How does a binder hold a surface that mixes greasy side chains, an exposed strand edge and positive charges? The site on the protease stability complex PrcB-like protein from Planifilum has all three, so a partner has to cover nonpolar atoms while keeping polar ones satisfied.

The target sequence: MEDKRREPAPFQLITRDEEKKLPSPVVRWIASAKAKRGTHLFTYDDRQYLLITAGVRPNPGYRLTLSQIRSGKQGWEIVVKESGPQPGKVYPQVLFVPYLLGEVRKTVKVIEEGTGKPFGADRDPDAPLQ

The starting binder, a nanobody: QVQLVESGGGLVQAGGTLKLSCAASGSVSSFDLMAWYRQAPGKQRELVASIDKDGGTEYADSVKGRFTISKDNAENTLYLRMNSLKPEDTAVYYCKAELYGEYNDTLYWGQGTQVTVSS

The two are predicted to dock like this:
């Protein structure tokens, strides 16, 4: 039971508007880590932040979505799904960085939907040069 | 389509001054963040300075007090004034611009301009 009364949620998404108000060291960390596909943790002022990033993609047809937060055998899992460009659809040729940012209050693992593998474990063959 | 074009690089003696420009053209009238990065041979590209939509700035420790980032919103042009240049400032300098979405960023890079500082 994740949301028992008076227990903190294991993972809470931070919106773009909230991200703008984070302390400067956290904002700098996000900027430095966002292009590096995978998951990143940063602790500042007794709060822990989790950045889940697809890394740099060659067009805006890529999405990263939060599918589920669930309790597993080894603790909490954050399940994410990366979707790619739709076949036959034309996209602008611009660099695009899909990501999710949140605060974690418990130990979590970030899991790729469908495969069950840790997110970002595989090499990224679609990454453009930066 | 958006293009970022850097200019103002060149060869300069140590202690000298250069002013870099990055002209943004195309369909976007403003960016959420603009920045200068640099890359010396054999090194990773590193942030030099950034400026946000509200005029807030950040600088790498190695350039604080010597470099000044600014932008002209009317011309959509980013500047980097570099004073007291050192040989270790030698690098290709890149302009970067970012547009923010809710769960994504769009990134634009310029082609780079060479800065060489001789002793």
């Amino acid at each position: 039971m994740e949301d028992k009364r008076r227990e903190p949620a294991p993972f809470q998404l931070i919106t773009r508007d909230e991200e703008k108000k984070l302390p400067s060291p956290v904002v700098r960390w996000i900027a430095s880590a966002k292009a590096k596909r995978g998951t990143h943790l940063f602790t500042y002022d007794d709060r822990q932040y989790l950045l889940i990033t697809a890394g740099v993609r060659p067009n805006p047809g890529y999405r990263l979505t939060l599918s589920q937060i669930r309790s597993g055998k080894q603790g909490w899992e954050i399940v994410v799904k990366e979707s790619g460009p739709q076949p036959g659809k034309v996209y602008p040729q611009v660099l695009f960085v899909p990501y999710l940012l949140g605060e974690v209050r418990k130990t979590v693992k970030v899991i790729e939907e469908g495969t069950g593998k840790p997110f970002g474990a595989d090499r990224d063959p679609d990454a453009p040069l930066q | 389509q958006v293009q970022l074009v850097e200019s103002g690089g060149g060869l300069v003696q140590a202690g000298g001054t250069l002013k870099l420009s990055c002209a943004a053209s195309g369909s976007v009238s403003s960016f959420d963040l603009m920045a200068w990065y640099r890359q010396a041979p054999g090194k990773q590209r590193e942030l030099v300075a950034s400026i946000d939509k509200d005029g807030g700035t950040e600088y790498a420790d190695s350039v604080k007090g010597r470099f000044t980032i600014s932008k002209d919103n009317a011309e959509n042009t980013l500047y980097l004034r570099m004073n007291s240049l050192k040989p270790e400032d030698t690098a290709v300098y890149y302009c970067k611009a970012e547009l923010y979405g809710e769960y994504n960023d769009t990134l634009y890079w310029g082609q780079g301009t060479q800065v060489t500082v001789s002793s």

Each effect below reflects how a model judges a predicted interface, so structures and outcomes alike are computed, not measured. Numbering runs sequentially along each chain, without an antibody scheme.

At the start, the binder's CDR3 loop pairs with a target strand: Y103, D105 and L107 make backbone hydrogen bonds to target Y99, V97 and L95. Every swap is in the binder, and each variant is built on and compared with the best design so far, the incumbent.

## Four swaps in two loops

What does D52T+Y100G+N104S+D105S do? Computed binding goes up, making this the incumbent. S105 keeps the strand pairing but trades salt bridges with target R16 and K34 for a hydrogen bond to K34. Positions 100 and 104 largely release target R16, which now pairs with binder D32, while T52 grazes a target helix. No single swap can take the credit.

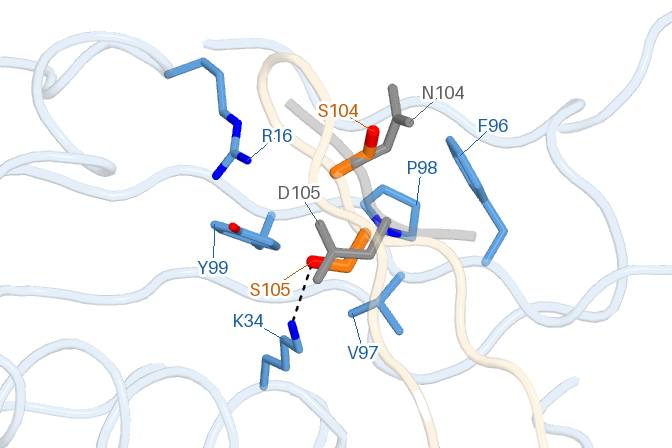
D105S and N104S near target R16, K34 and F96, with old side chains gray, new ones orange and target residues blue. These views use one predicted model apiece and draw its polar contacts as dashes; some don't hold up in repeat predictions, and the text doesn't count them.

## Leucines in CDR3

How does E98L+G101L+S104Q+Y108L fare? It is predicted to be very harmful, with no reliable bound structure. Leucine cannot replace the salt bridge from E98 to target K34, one plausible cause.

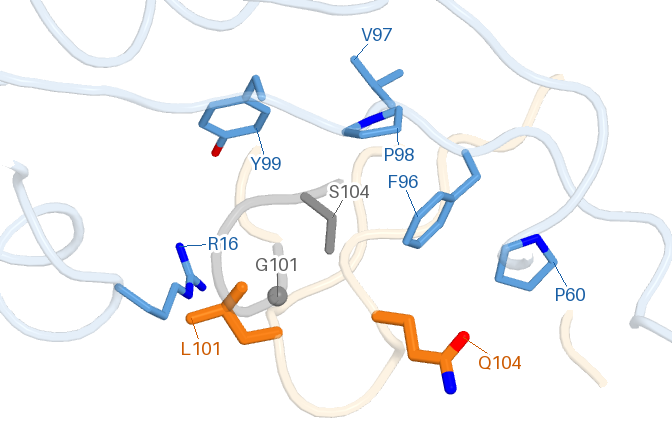
S104Q and G101L overlaid on the earlier pose, near target R16 and F96.

## Two conservative swaps

Does E102D+S104T matter? Yes, computed binding goes down. T104 still rests against target F96, but the shorter D102 only brushes target R16, suggesting that reach counts here.

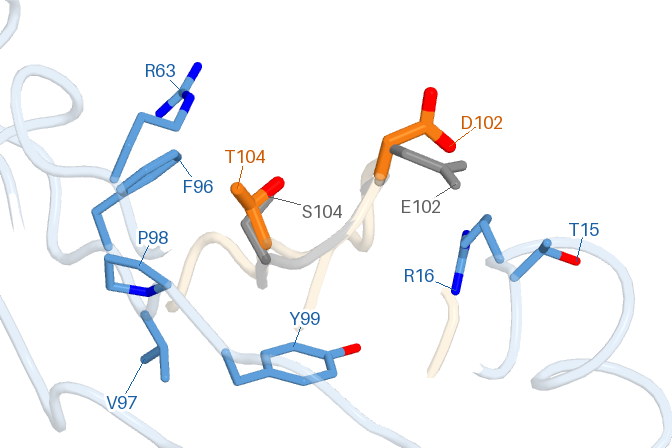
S104T and E102D beside target R16 and F96.

## Facing the helix

What about L33E+T52M? The variant is predicted to bind more weakly. Both positions touch the target helix only lightly, before and after. Elsewhere, Y103 and S105 lose packing against target L13 and K34, which may contribute.

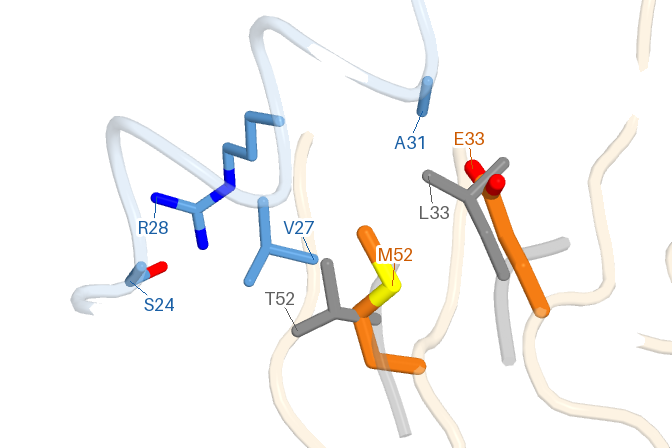
T52M and L33E facing target S24, V27, R28 and A31.

## A shorter acid at 98

What happens with E98D alone? It is predicted to be helpful and joins the incumbent. Both acids form a salt bridge with target K34. The shorter chain may pay less for holding still, but the contacts do not explain the gain.

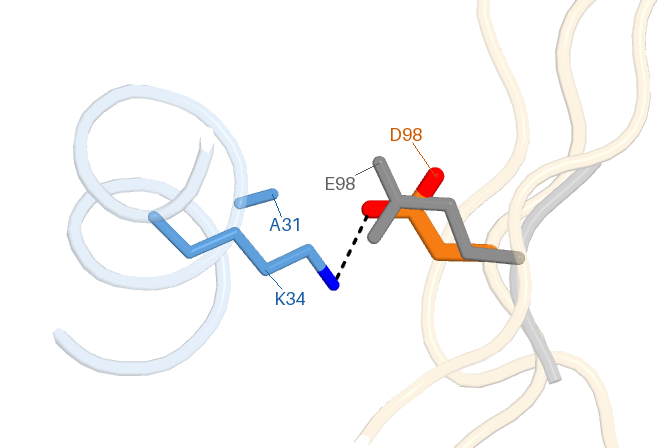
E98D beside target A31 and K34.

## Larger residues along the strand

How does S104R+L107Y do? Computed binding falls sharply, and the model cannot place the binder with confidence. S104 and L107 lay against target F96 and V97, so larger replacements may crowd the paired strands.

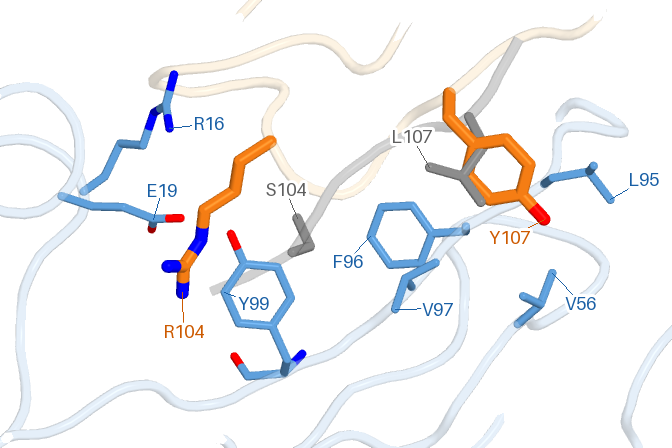
S104R and L107Y overlaid on the earlier pose, near target L95, F96 and V97.

## Moving charge and grease

What comes of S30A+D98L+Y103L+L107D? Predicted binding is far weaker, with no dependable pose. The swaps remove the acid facing target K34 and the ring on target L13 and L100, and put a charge where leucine covered target V97. Any of these could be costly.

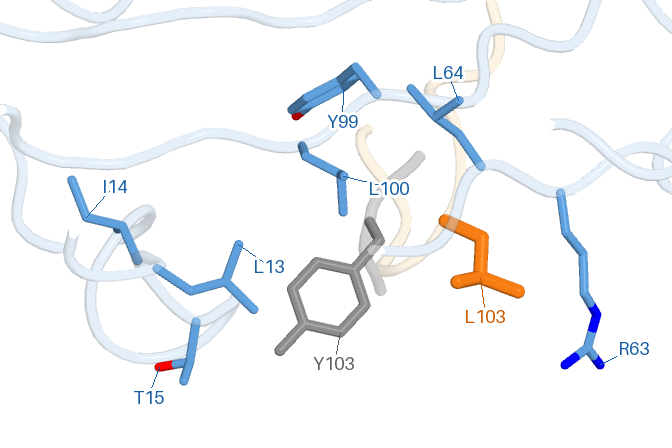
Y103L overlaid on the earlier pose, near target L13, Y99 and L100.

## A longer acid at 54

Does D54E change anything? It is predicted to be harmless but no real help, so the incumbent stays. Either acid merely grazes target S24, as fits a peripheral position.

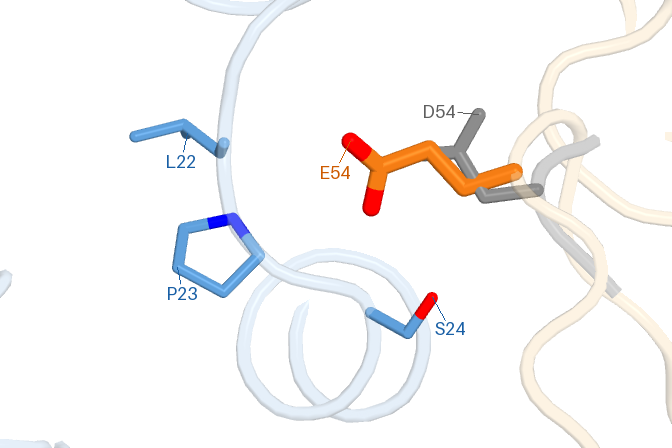
D54E near target L22, P23 and S24.

## An aspartate and a proline

Where does E58D+G100P lead? Computed binding goes down. D58 keeps the packing on target R28, and P100 touches target R16 more than glycine did, so the contacts offer no clear reason. Proline may constrain the loop unfavorably.

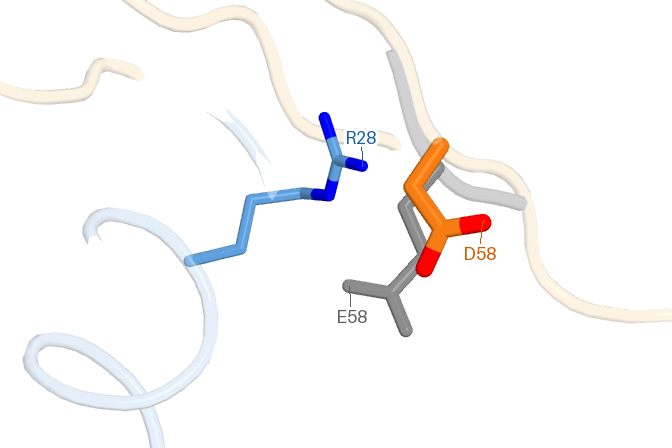
E58D beside target R28.

## Across CDR2 and CDR3

How about S50Y+T52N+E102D+S105L? The set is predicted to be very harmful and leaves the pose uncertain. In the incumbent, the hydroxyls of T52 and S105 bond to target S24 and K34. Leucine cannot supply the latter bond, one of several possible costs.

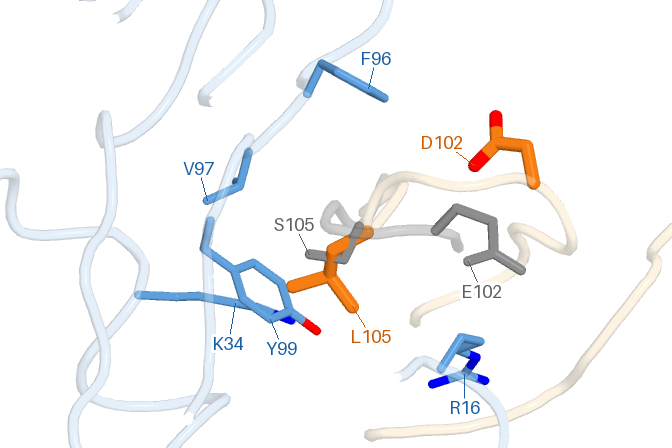
S105L and E102D overlaid on the earlier pose, near target R16 and K34.

## Two aromatic rings

What does T52W+K96Y bring? The variant is predicted to bind more weakly. W52 lies on target R28 and A31, giving up threonine's hydrogen bond to target S24. Binder L33 loses its packing on those same two residues, as if displaced, and Y96 makes no lasting contact.

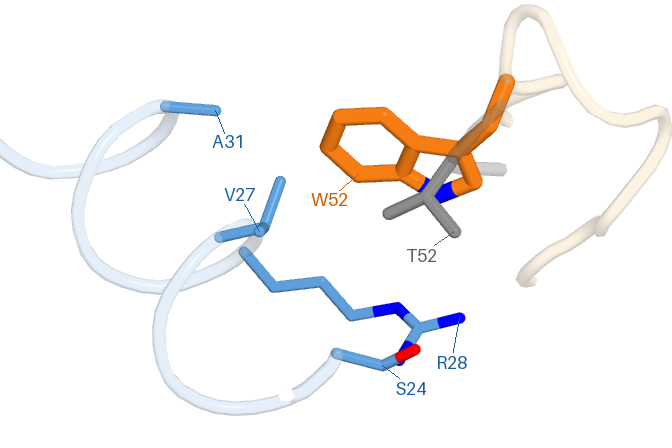
T52W against target S24, V27, R28 and A31.

## Added charges

How does S50R+T57L+D98E+G100E compare? Computed binding drops. E100 gains a salt bridge to target K34 and a hydrogen bond to target Y99, but sits near the negative target E19. That repulsion, or L33 losing its packing on the helix, may outweigh the additions.

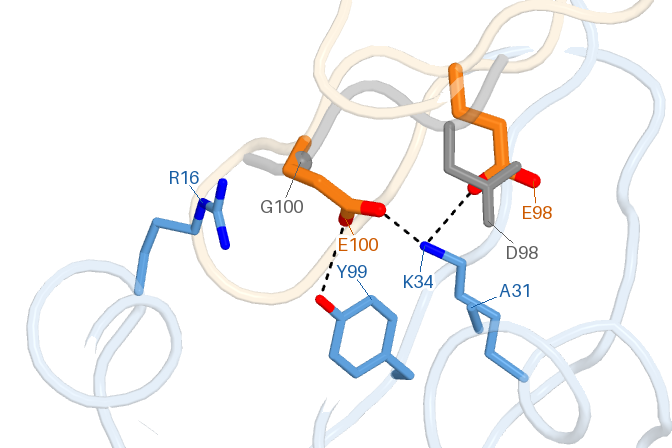
G100E and D98E near target R16, K34 and Y99.

## Arginines at the interface

What follows from L33R+G101S+Y103R+S105Y? Predicted binding collapses, and no convincing complex emerges. L33 and Y103 both provided packing that charged arginine may imitate poorly, and tyrosine may be too large at 105.

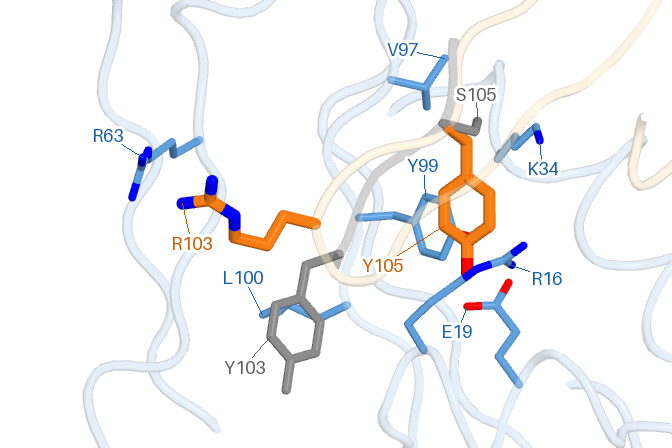
S105Y and Y103R overlaid on the earlier pose, near target K34, Y99 and L100.

## Proline at 105

What does S105P do alone? It is predicted to be very harmful, with no trustworthy pose. Serine bonds to target V97 through its backbone and to target K34 through its hydroxyl. Proline has neither a backbone NH nor a hydroxyl, so it probably disrupts both.

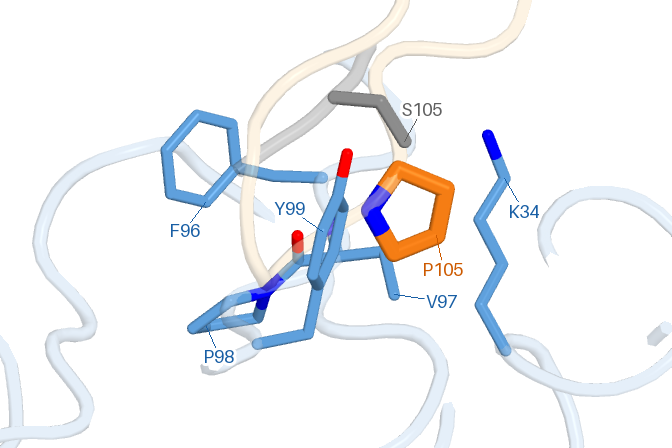
S105P overlaid on the earlier pose, near target K34 and V97.

## An amide and a serine

And D98N+Y103S? Computed binding goes down steeply. Neutral N98 loses the salt bridge to target K34. S103 keeps its backbone bond to target Y99 but no longer covers target L13 and L100, suggesting that strand pairing needs side-chain support.

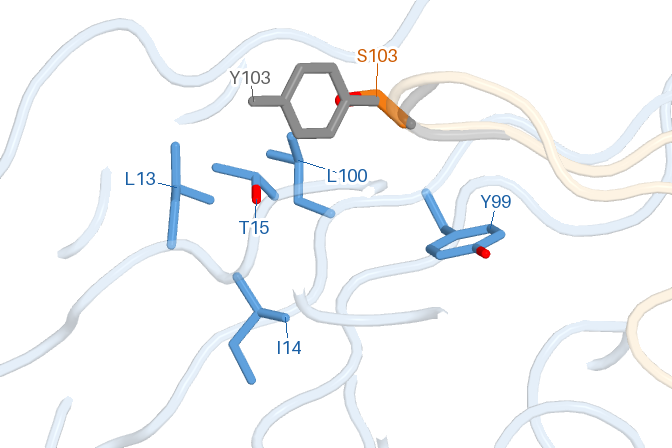
Y103S near target L13, Y99 and L100.

## A ring in CDR1

What is the effect of L33Y+E58D? This variant is predicted to bind more tightly and becomes the incumbent. Like their predecessors, Y33 rests on target R28 and A31 and D58 on R28, while S105 regains packing on target K34. A flat ring may suit arginine's flat end, though neither swap is tested alone.

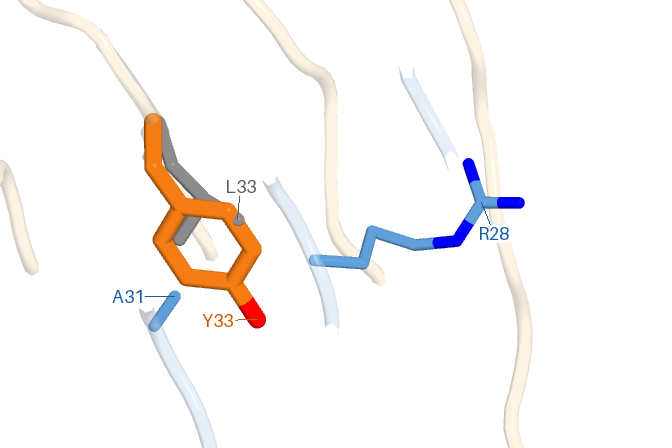
L33Y against target R28 and A31.

## Revisiting two aspartates

What if T52D+S105D restores two starting residues? Computed binding plunges, and the pose becomes unreliable. Acids may fit poorly where hydroxyls bonded to target S24 and K34. The starting design accommodated both, so context probably matters.

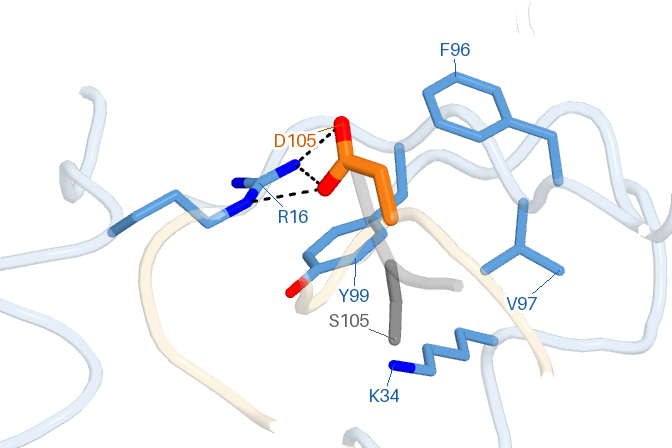
S105D near target R16, K34 and V97.

## An arginine and a leucine

How does D54R+S105L turn out? It is predicted to bind far more weakly, without a credible pose. D54 only skimmed target L22 and S24, so the likelier cause is replacing serine beside target K34 and Y99.

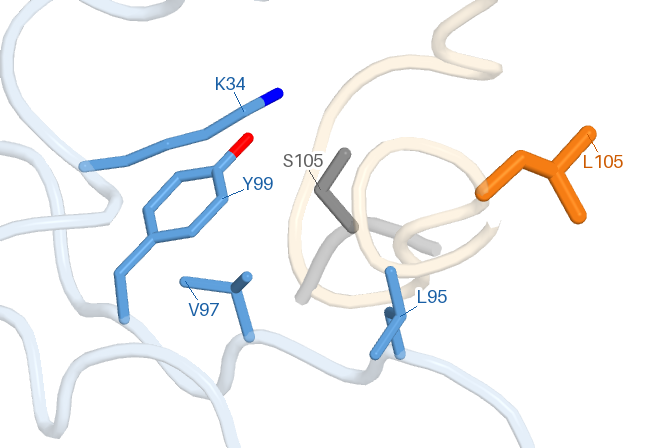
S105L overlaid on the earlier pose, near target K34, V97 and Y99.

## What this target wants

The best design is the L33Y+E58D variant, which carries L33Y+D52T+E58D+E98D+Y100G+N104S+D105S in all and is predicted to bind far more tightly than the start.

Its sequence: QVQLVESGGGLVQAGGTLKLSCAASGSVSSFDYMAWYRQAPGKQRELVASITKDGGTDYADSVKGRFTISKDNAENTLYLRMNSLKPEDTAVYYCKADLGGEYSSTLYWGQGTQVTVSS

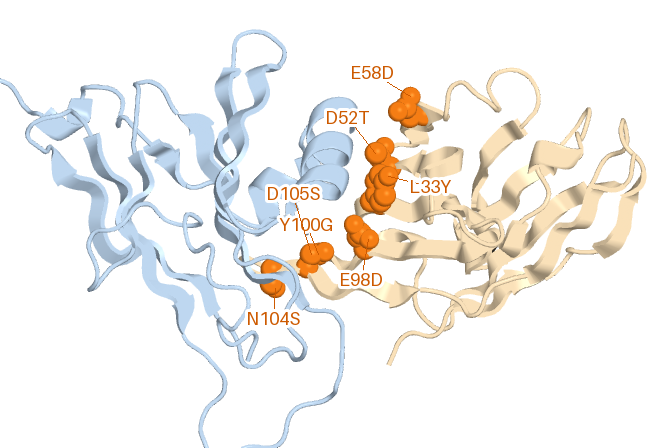
The final complex, with the target pale blue, the binder pale orange and side chains that differ from the start as orange spheres.

The predictions favor a CDR3 that pairs through binder positions 103, 105 and 107 with the backbone of target Y99, V97 and L95. Along it, they favor tyrosine at 103 over target L13 and L100, small serines at 104 and 105, and leucine at 107 against target L95 and V97. Target K34 is best met by the hydroxyl at 105 and an acid at 98, with aspartate ahead of glutamate.

On the helix side, the favored design puts tyrosine at 33 against target R28 and A31, and a compact threonine at 52 bonded to target S24. Position 54 accepts either acid.

The clearest thing to avoid is proline at 105. Combined swaps, which are weaker evidence about any one position, also argue against bulk at 52, 104 or 105, a neutral residue at 98, and losing the ring at 103.